Designing a nanobody against a blue copper protein

The target is a blue (type 1) copper domain-containing protein from Methanomicrobia, possibly just one domain of it.

Target sequence: MVAITLTAEGMAFDTKEITVPAGSPVEMTFENRDTGVPHNFALYRDSSAAEKFFAGEVITGPKTVTYTFTAPSGKGRFFFRCDVHPKMMTGAFVTT

Starting nanobody, numbered sequentially along the chain: QVQLQESGGGLVQAGGSLRLSCAASGSIYIIKVMGWYRQAPGKEREFVATITIDGITDYADSVKGRFTISRDNAKNTVYLQMNSLKPEDTAVYYCAVFARRPSNPDDWSAYWGQGTQVTVSS

The predicted pose of the binder on its target:
Amino acid sequence: MVAITLTAEGMAFDTKEITVPAGSPVEMTFENRDTGVPHNFALYRDSSAAEKFFAGEVITGPKTVTYTFTAPSGKGRFFFRCDVHPKMMTGAFVTT
Amino acid sequence: QVQLQESGGGLVQAGGSLRLSCAASGSIYIIKVMGWYRQAPGKEREFVATITIDGITDYADSVKGRFTISRDNAKNTVYLQMNSLKPEDTAVYYCAVFARRPSNPDDWSAYWGQGTQVTVSS
Repeated sequence: MVAITLTAEGMAFDTKEITVPAGSPVEMTFENRDTGVPHNFALYRDSSAAEKFFAGEVITGPKTVTYTFTAPSGKGRFFFRCDVHPKMMTGAFVTT
Repeated sequence: QVQLQESGGGLVQAGGSLRLSCAASGSIYIIKVMGWYRQAPGKEREFVATITIDGITDYADSVKGRFTISRDNAKNTVYLQMNSLKPEDTAVYYCAVFARRPSNPDDWSAYWGQGTQVTVSS
């Protein structure tokens, strides 16, 4: 179980890159600090968003939730975003 | 204080157009993002469109191709051009800005307008 945190504030995630072991179970504490604004965390193979690994429940801030999912099984560089703000709020999910 | 003044709402027939405006004023250091959200009675507030200071836009799927967001950075004003309006677009539209104030320059805050009613009749 890999425990990580991710915060959305000011229409941005607090990091551009998340690194976890490939195939690891992840427990993400997701905090949305943007009052009145919907955000989530969603994980895809690449920026096309055609292949989804996980999409968290959209929450309206201020609110904190726990997302649980399994990281992609192969080593690589994957794409995460807020599905509500897919161009503005993106980052890389790296498996080692 | 940051004040947002929305305008441009009203009643329009389905298929029609409206243009919303929202001017931000008051004690503002910088506005990173401006946007529009809407809320129909008995529903949660939903995302419509946002635009960054650099002109990057995001739209909800339900409005893509029909709505266009733009901003005038010199006037701290955001616009929403709404074309091909449908009855399901009926809602109170809220302007939102994500800004830092001079008194708290290290923290971003969301600021909300009072809303403007858009009603689309069939």

All structures and binding outcomes here are computational predictions, and none has been measured.

1. What happens when the binder goes from K to M at position 32, in CDR1? Predicted affinity falls. K32 makes a hydrogen bond to the backbone of the target's G10, and with methionine the nanobody cannot be placed reliably. Methionine is similar in length but has no amino group to donate that bond, which may explain the loss. The starting sequence remains the working design.

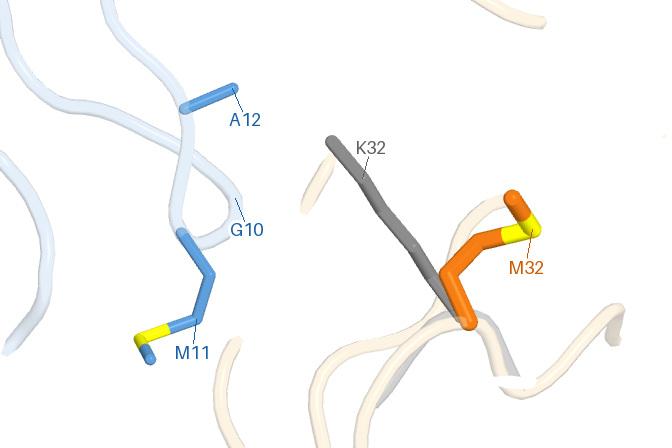
K to M at position 32 near the target's G10, M11 and A12, with the old side chain gray, the new one orange and target residues blue. Here and below, any dashes link polar atoms that lie close in one sampled model; the discussion ignores those that don't recur across predictions.

2. How does the binder fare with F to Y at position 98, in CDR3? Computed binding goes down, so F98 stays. Its ring lies against the target's M11, D34 and V37, whereas the tyrosine variant has no dependable binding position. The added hydroxyl is probably a poor match for the greasy side chains of M11 and V37.

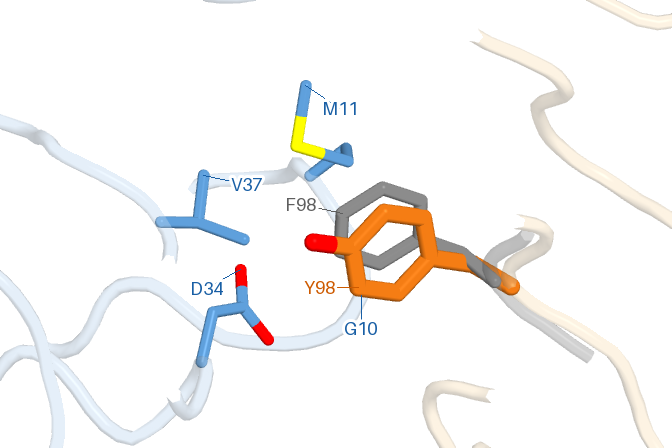
F to Y at position 98, with the target's G10, M11, D34 and V37.

3. What comes of two CDR2 changes, I to V at position 51 and D to G at position 58? Predicted affinity drops, and both are discarded. The binder's I51 only grazes the target's M88, but D58 lies along target residues H85, P86, K87 and M88 and hydrogen-bonds to the backbone of K87 and M88. The variant's placement is uncertain. Removing the aspartate side chain is the likelier cause, though this step does not separate the changes.

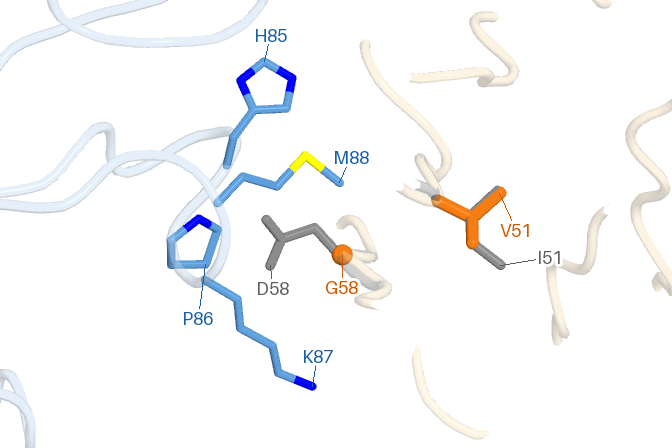
D to G at position 58 and I to V at position 51, laid onto the earlier pose beside the target's H85 to M88.

4. What is the effect of I to K at position 56, also in CDR2? Computed binding goes down, and the isoleucine is kept. It merely brushes the target's K87 and M88, yet with lysine no trustworthy complex emerges. Such light contacts explain little, although a new positive charge might be repelled by K87.

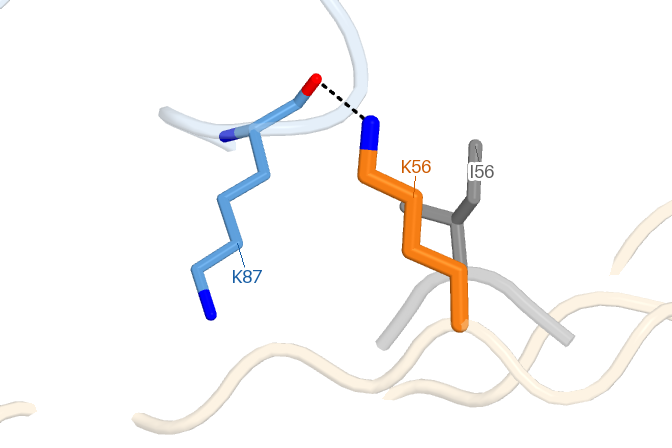
I to K at position 56, next to the target's K87.

5. What does W to N at position 108, in CDR3, do? Predicted affinity rises sharply, and this variant becomes the working design. The tryptophan rests on the target's G10, while the asparagine makes only glancing contact with the target's T35. Nearby, the binder's S109 gains a hydrogen bond to the target's D34, and the binder's F98 leaves D34 and now lies against G10, M11 and V37. The asparagine contributes little contact itself, so the benefit may come from letting the loop settle differently once the bulky ring is gone.

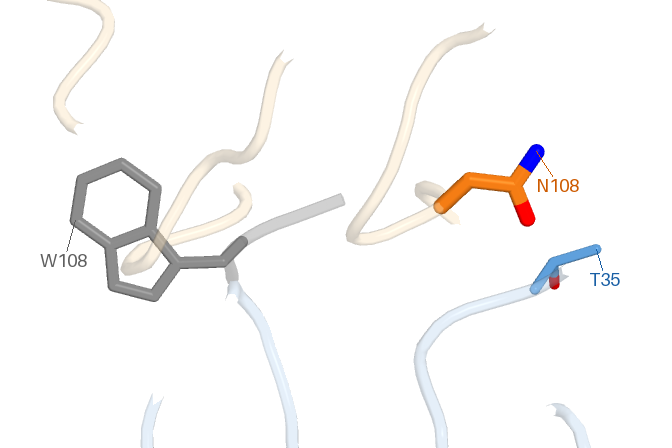
W to N at position 108 near the target's T35, with the old binder laid onto the new pose.

6. With N108 in place, what follows from F to Y at position 98 together with D to S at position 106? Computed binding goes down a long way, and neither is adopted. Compared with phenylalanine, the tyrosine still meets the target's M11 and V37 but trades G10 for D34. The binder's S109 also loses its hydrogen bond to D34. Position 106, in CDR3, has no lasting contact with the target in either form. Step 2 makes the tyrosine the main suspect, but an indirect effect of the serine is possible.

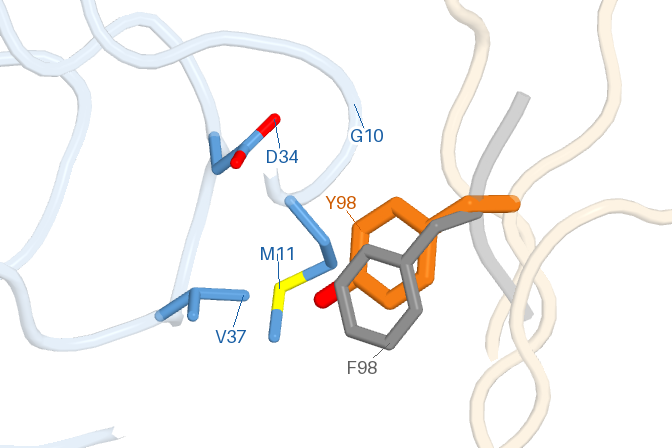
F to Y at position 98, among the target's G10, M11, D34 and V37.

7. How about F to V at position 98 on its own? Predicted affinity falls steeply, so F98 is retained. Valine still touches the target's G10 and M11 but no longer reaches V37, and the nanobody shifts on the surface. The binder's D58 stops resting against the target's M88, and its S109 loses the bond to the target's D34. Being hydrophobic is apparently not enough here, as the side chain also seems to need the reach of a ring.

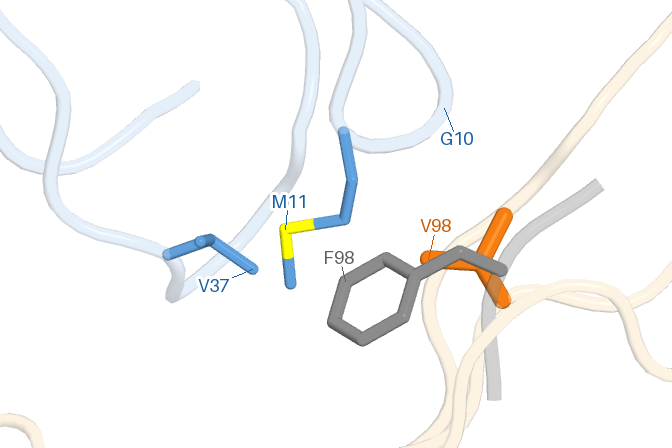
F to V at position 98, with the target's G10, M11 and V37.

8. And if F to V at position 98 is paired with D to N at position 106? Again computed binding goes far down, leaving the working design as it is. The valine misses the target's V37, and the binder's D58 and S109 give up the same contacts as in step 7. Like the aspartate it replaces, N106 has no steady hold on the target, and removing that charge does not make up for the missing ring.

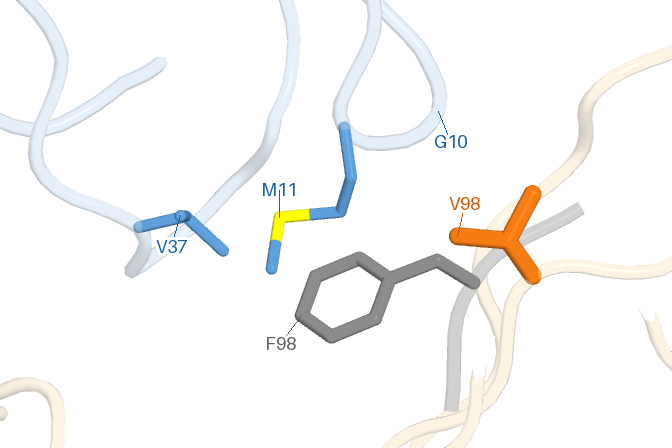
F to V at position 98 in the paired variant, beside the target's G10, M11 and V37.

9. Where does N to M at position 108 lead? Predicted affinity falls, and N108 stays. In place of asparagine's faint contact with the target's T35, methionine leans on the target's G10, as tryptophan does in the starting design. The hydrogen bond between the binder's S109 and the target's D34 disappears. Both larger, nonpolar residues do worse than asparagine, which suggests that filling the space by G10 from this position hinders the loop's fit.

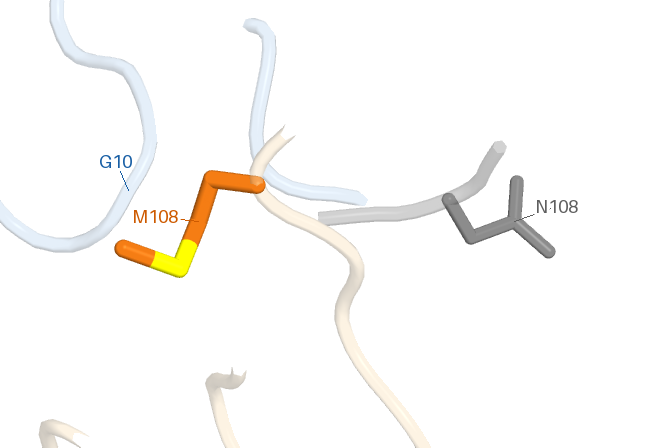
N to M at position 108 by the target's G10, with the old binder laid onto the new pose.

10. What results from D to V at position 58 plus F to Y at position 98? The fall in predicted affinity is large, and the pair is dropped. The binder's D58 holds the target's H85 to M88 stretch while F98 covers G10, M11 and V37, but the variant cannot be positioned with any certainty. Valine's side chain cannot make aspartate's hydrogen bonds, and tyrosine is already unfavorable alone, so both may contribute.

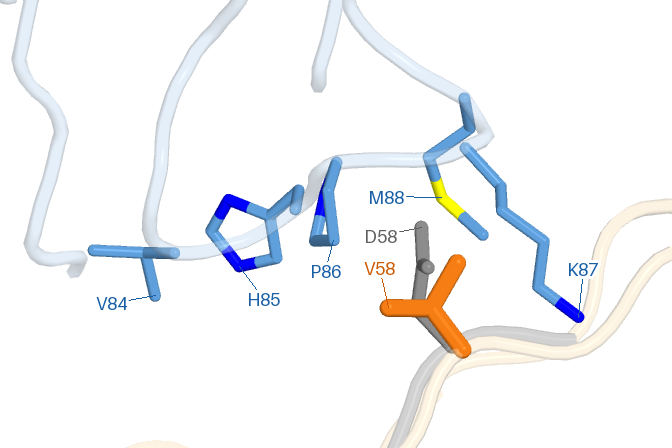
D to V at position 58, laid onto the earlier pose along the target's V84 to M88.

11. How do T to S at position 50, in CDR2, and P to H at position 102, in CDR3, work out? Computed binding goes up, and both join the working design. Serine sits against the target's M88 just as threonine does, with one methyl group less. Neither proline nor histidine at 102 stays in contact with the target. The contacts do not explain the gain, and neither change can be credited alone. The binder's S109 even loses its hydrogen bond to the target's D34, so that bond appears dispensable.

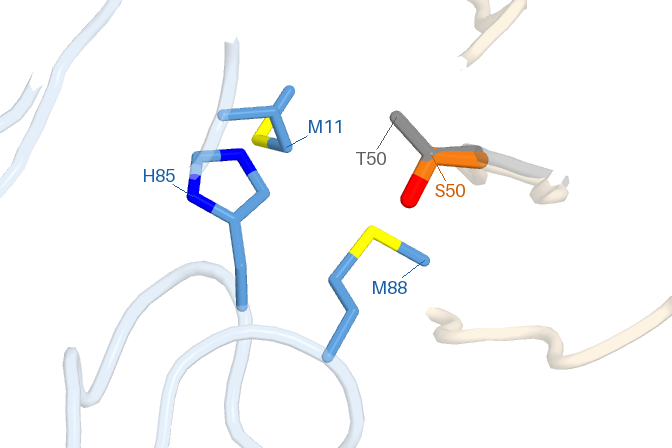
T to S at position 50, near the target's M11, H85 and M88.

12. What about S to Y at position 50 with T to Q at position 57, both in CDR2? Predicted affinity falls heavily, and the working design keeps S50 and T57. Serine meets only the target's M88, whereas tyrosine also reaches M11 and H85 and hydrogen-bonds to the M88 backbone. The binder's V33 gains contact with M88 too. At 57, threonine skims the target's K87 and M88, and glutamine skims only K87. However, the binder's D58 loses its contacts with H85 and P86 and its bond to the M88 backbone. The large ring may crowd out a more valuable interaction, though the glutamine could share the blame.

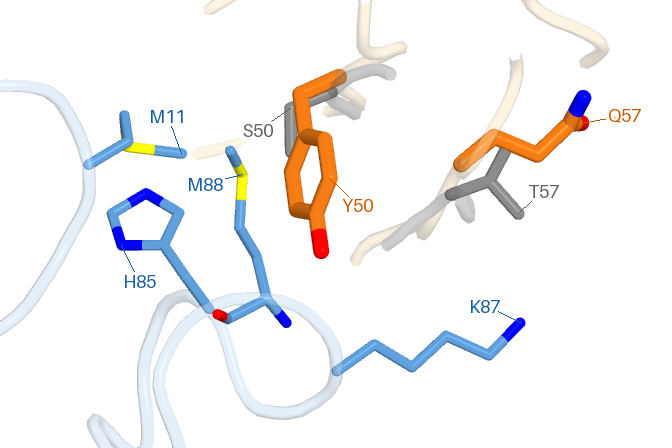
S to Y at position 50 and T to Q at position 57, with the target's M11, H85, K87 and M88.

13. What does the binder make of A to V at position 110, in CDR3? Predicted affinity rises, and the valine is carried forward. Alanine hardly reaches the target's T35, while valine nestles against target residues D34, T35 and V37. Its extra methyl groups probably fill a gap and cover more of the nonpolar V37, and no other contact is lost in exchange.

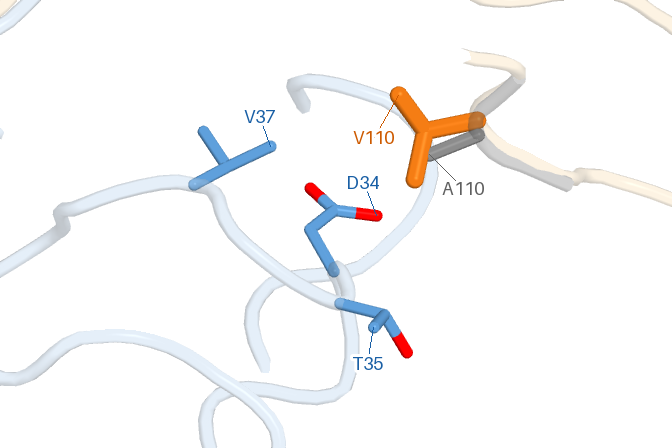
A to V at position 110, beside the target's D34, T35 and V37.

14. What is the result of T to P at position 52, in CDR2, alongside D to Q at position 58? Computed binding goes down markedly, so both are set aside. The binder's T52 rests on the target's M88 and D58 bonds to the backbone there, but the variant yields no reliable arrangement. Proline could distort CDR2, and glutamine is longer than aspartate and uncharged. Either might disturb the fit.

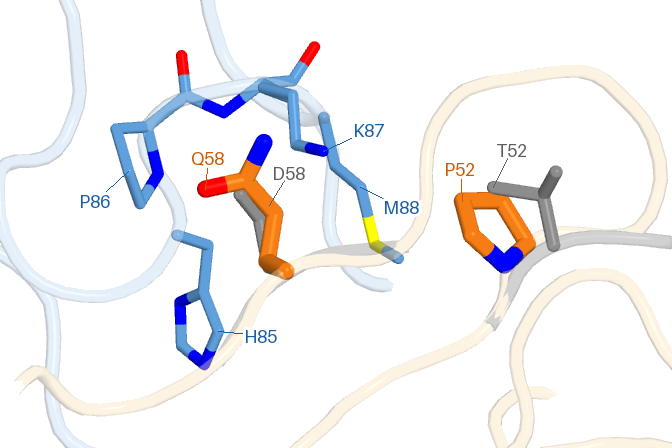
D to Q at position 58 and T to P at position 52, laid onto the earlier pose by the target's H85 to M88.

15. How does S to K at position 50 perform with D to E at position 58? Predicted affinity takes a large fall, and neither is kept. Both original residues touch the target's M88, and with their replacements the way the nanobody sits becomes unclear. Lysine brings length and charge beside a nonpolar methionine. Glutamate preserves aspartate's charge but may overshoot the backbone of the target's K87 and M88. The two effects cannot be told apart here.

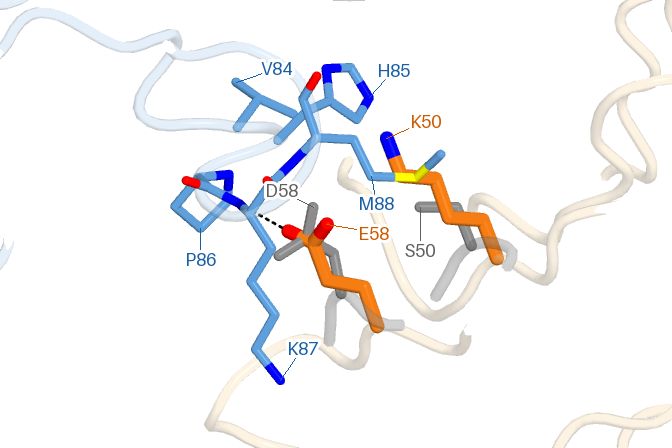
D to E at position 58 and S to K at position 50, with the target's V84 to M88.

16. What do D to Y at position 58 and D to N at position 106 bring? Computed binding goes down greatly, and the working design is unchanged. The variant has no convincing placement on the target. Since the binder's D106 makes no stable contact, the likelier cause is putting a bulky ring where D58 fits closely against the target's H85 to M88, though that change is not tested alone.

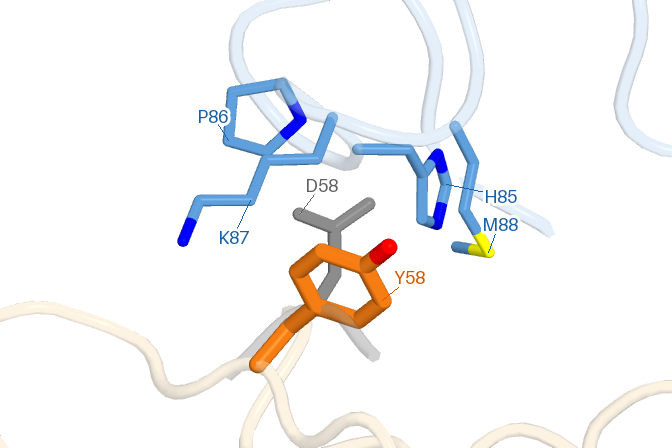
D to Y at position 58, against the target's H85, P86, K87 and M88.

The best design overall comes from step 13. It carries T to S at position 50, P to H at position 102, W to N at position 108 and A to V at position 110. Its predicted affinity is far above that of the start, and its interface is modelled with confidence.

Final sequence: QVQLQESGGGLVQAGGSLRLSCAASGSIYIIKVMGWYRQAPGKEREFVASITIDGITDYADSVKGRFTISRDNAKNTVYLQMNSLKPEDTAVYYCAVFARRHSNPDDNSVYWGQGTQVTVSS

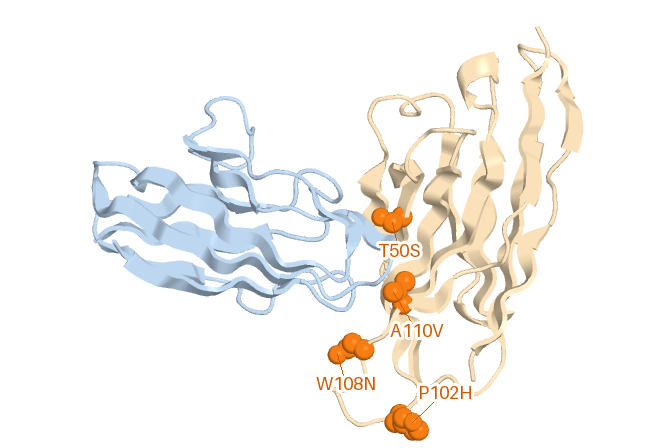
The whole final complex, with the target pale blue, the binder pale orange and side chains that differ from the start as orange spheres.

What does this target want from a binder? Along the target's H85 to M88 loop, the predictions favor aspartate at binder position 58, hydrogen-bonded to the backbone of K87 and M88. Every variant replacing it does worse, although each carries a second change. Small side chains at 50 and 52 sit against the target's M88, and the binder's V33 covers both M11 and M88. The backbone of the binder's T57 also bonds to the target's K87.

Across the target's G10, M11 and V37, the predictions favor phenylalanine at binder position 98, with valine at 110 covering D34, T35 and V37, and the small, polar asparagine at 108. The framework completes the surface through residues that are never varied. The binder's Y37 bonds to the target's H85 and touches V37 and P38, its F47 lies against V84 and H85, and its W112 bonds to the T35 backbone while resting on G36 and V37.

The predictions argue against tyrosine or valine at binder position 98, large nonpolar residues at 108, methionine at 32 and lysine at 56. Less certainly, they disfavor bulky side chains at 50 and proline at 52. Added contact appears most useful where it fills a gap and leaves the binder's D58 and F98 undisturbed.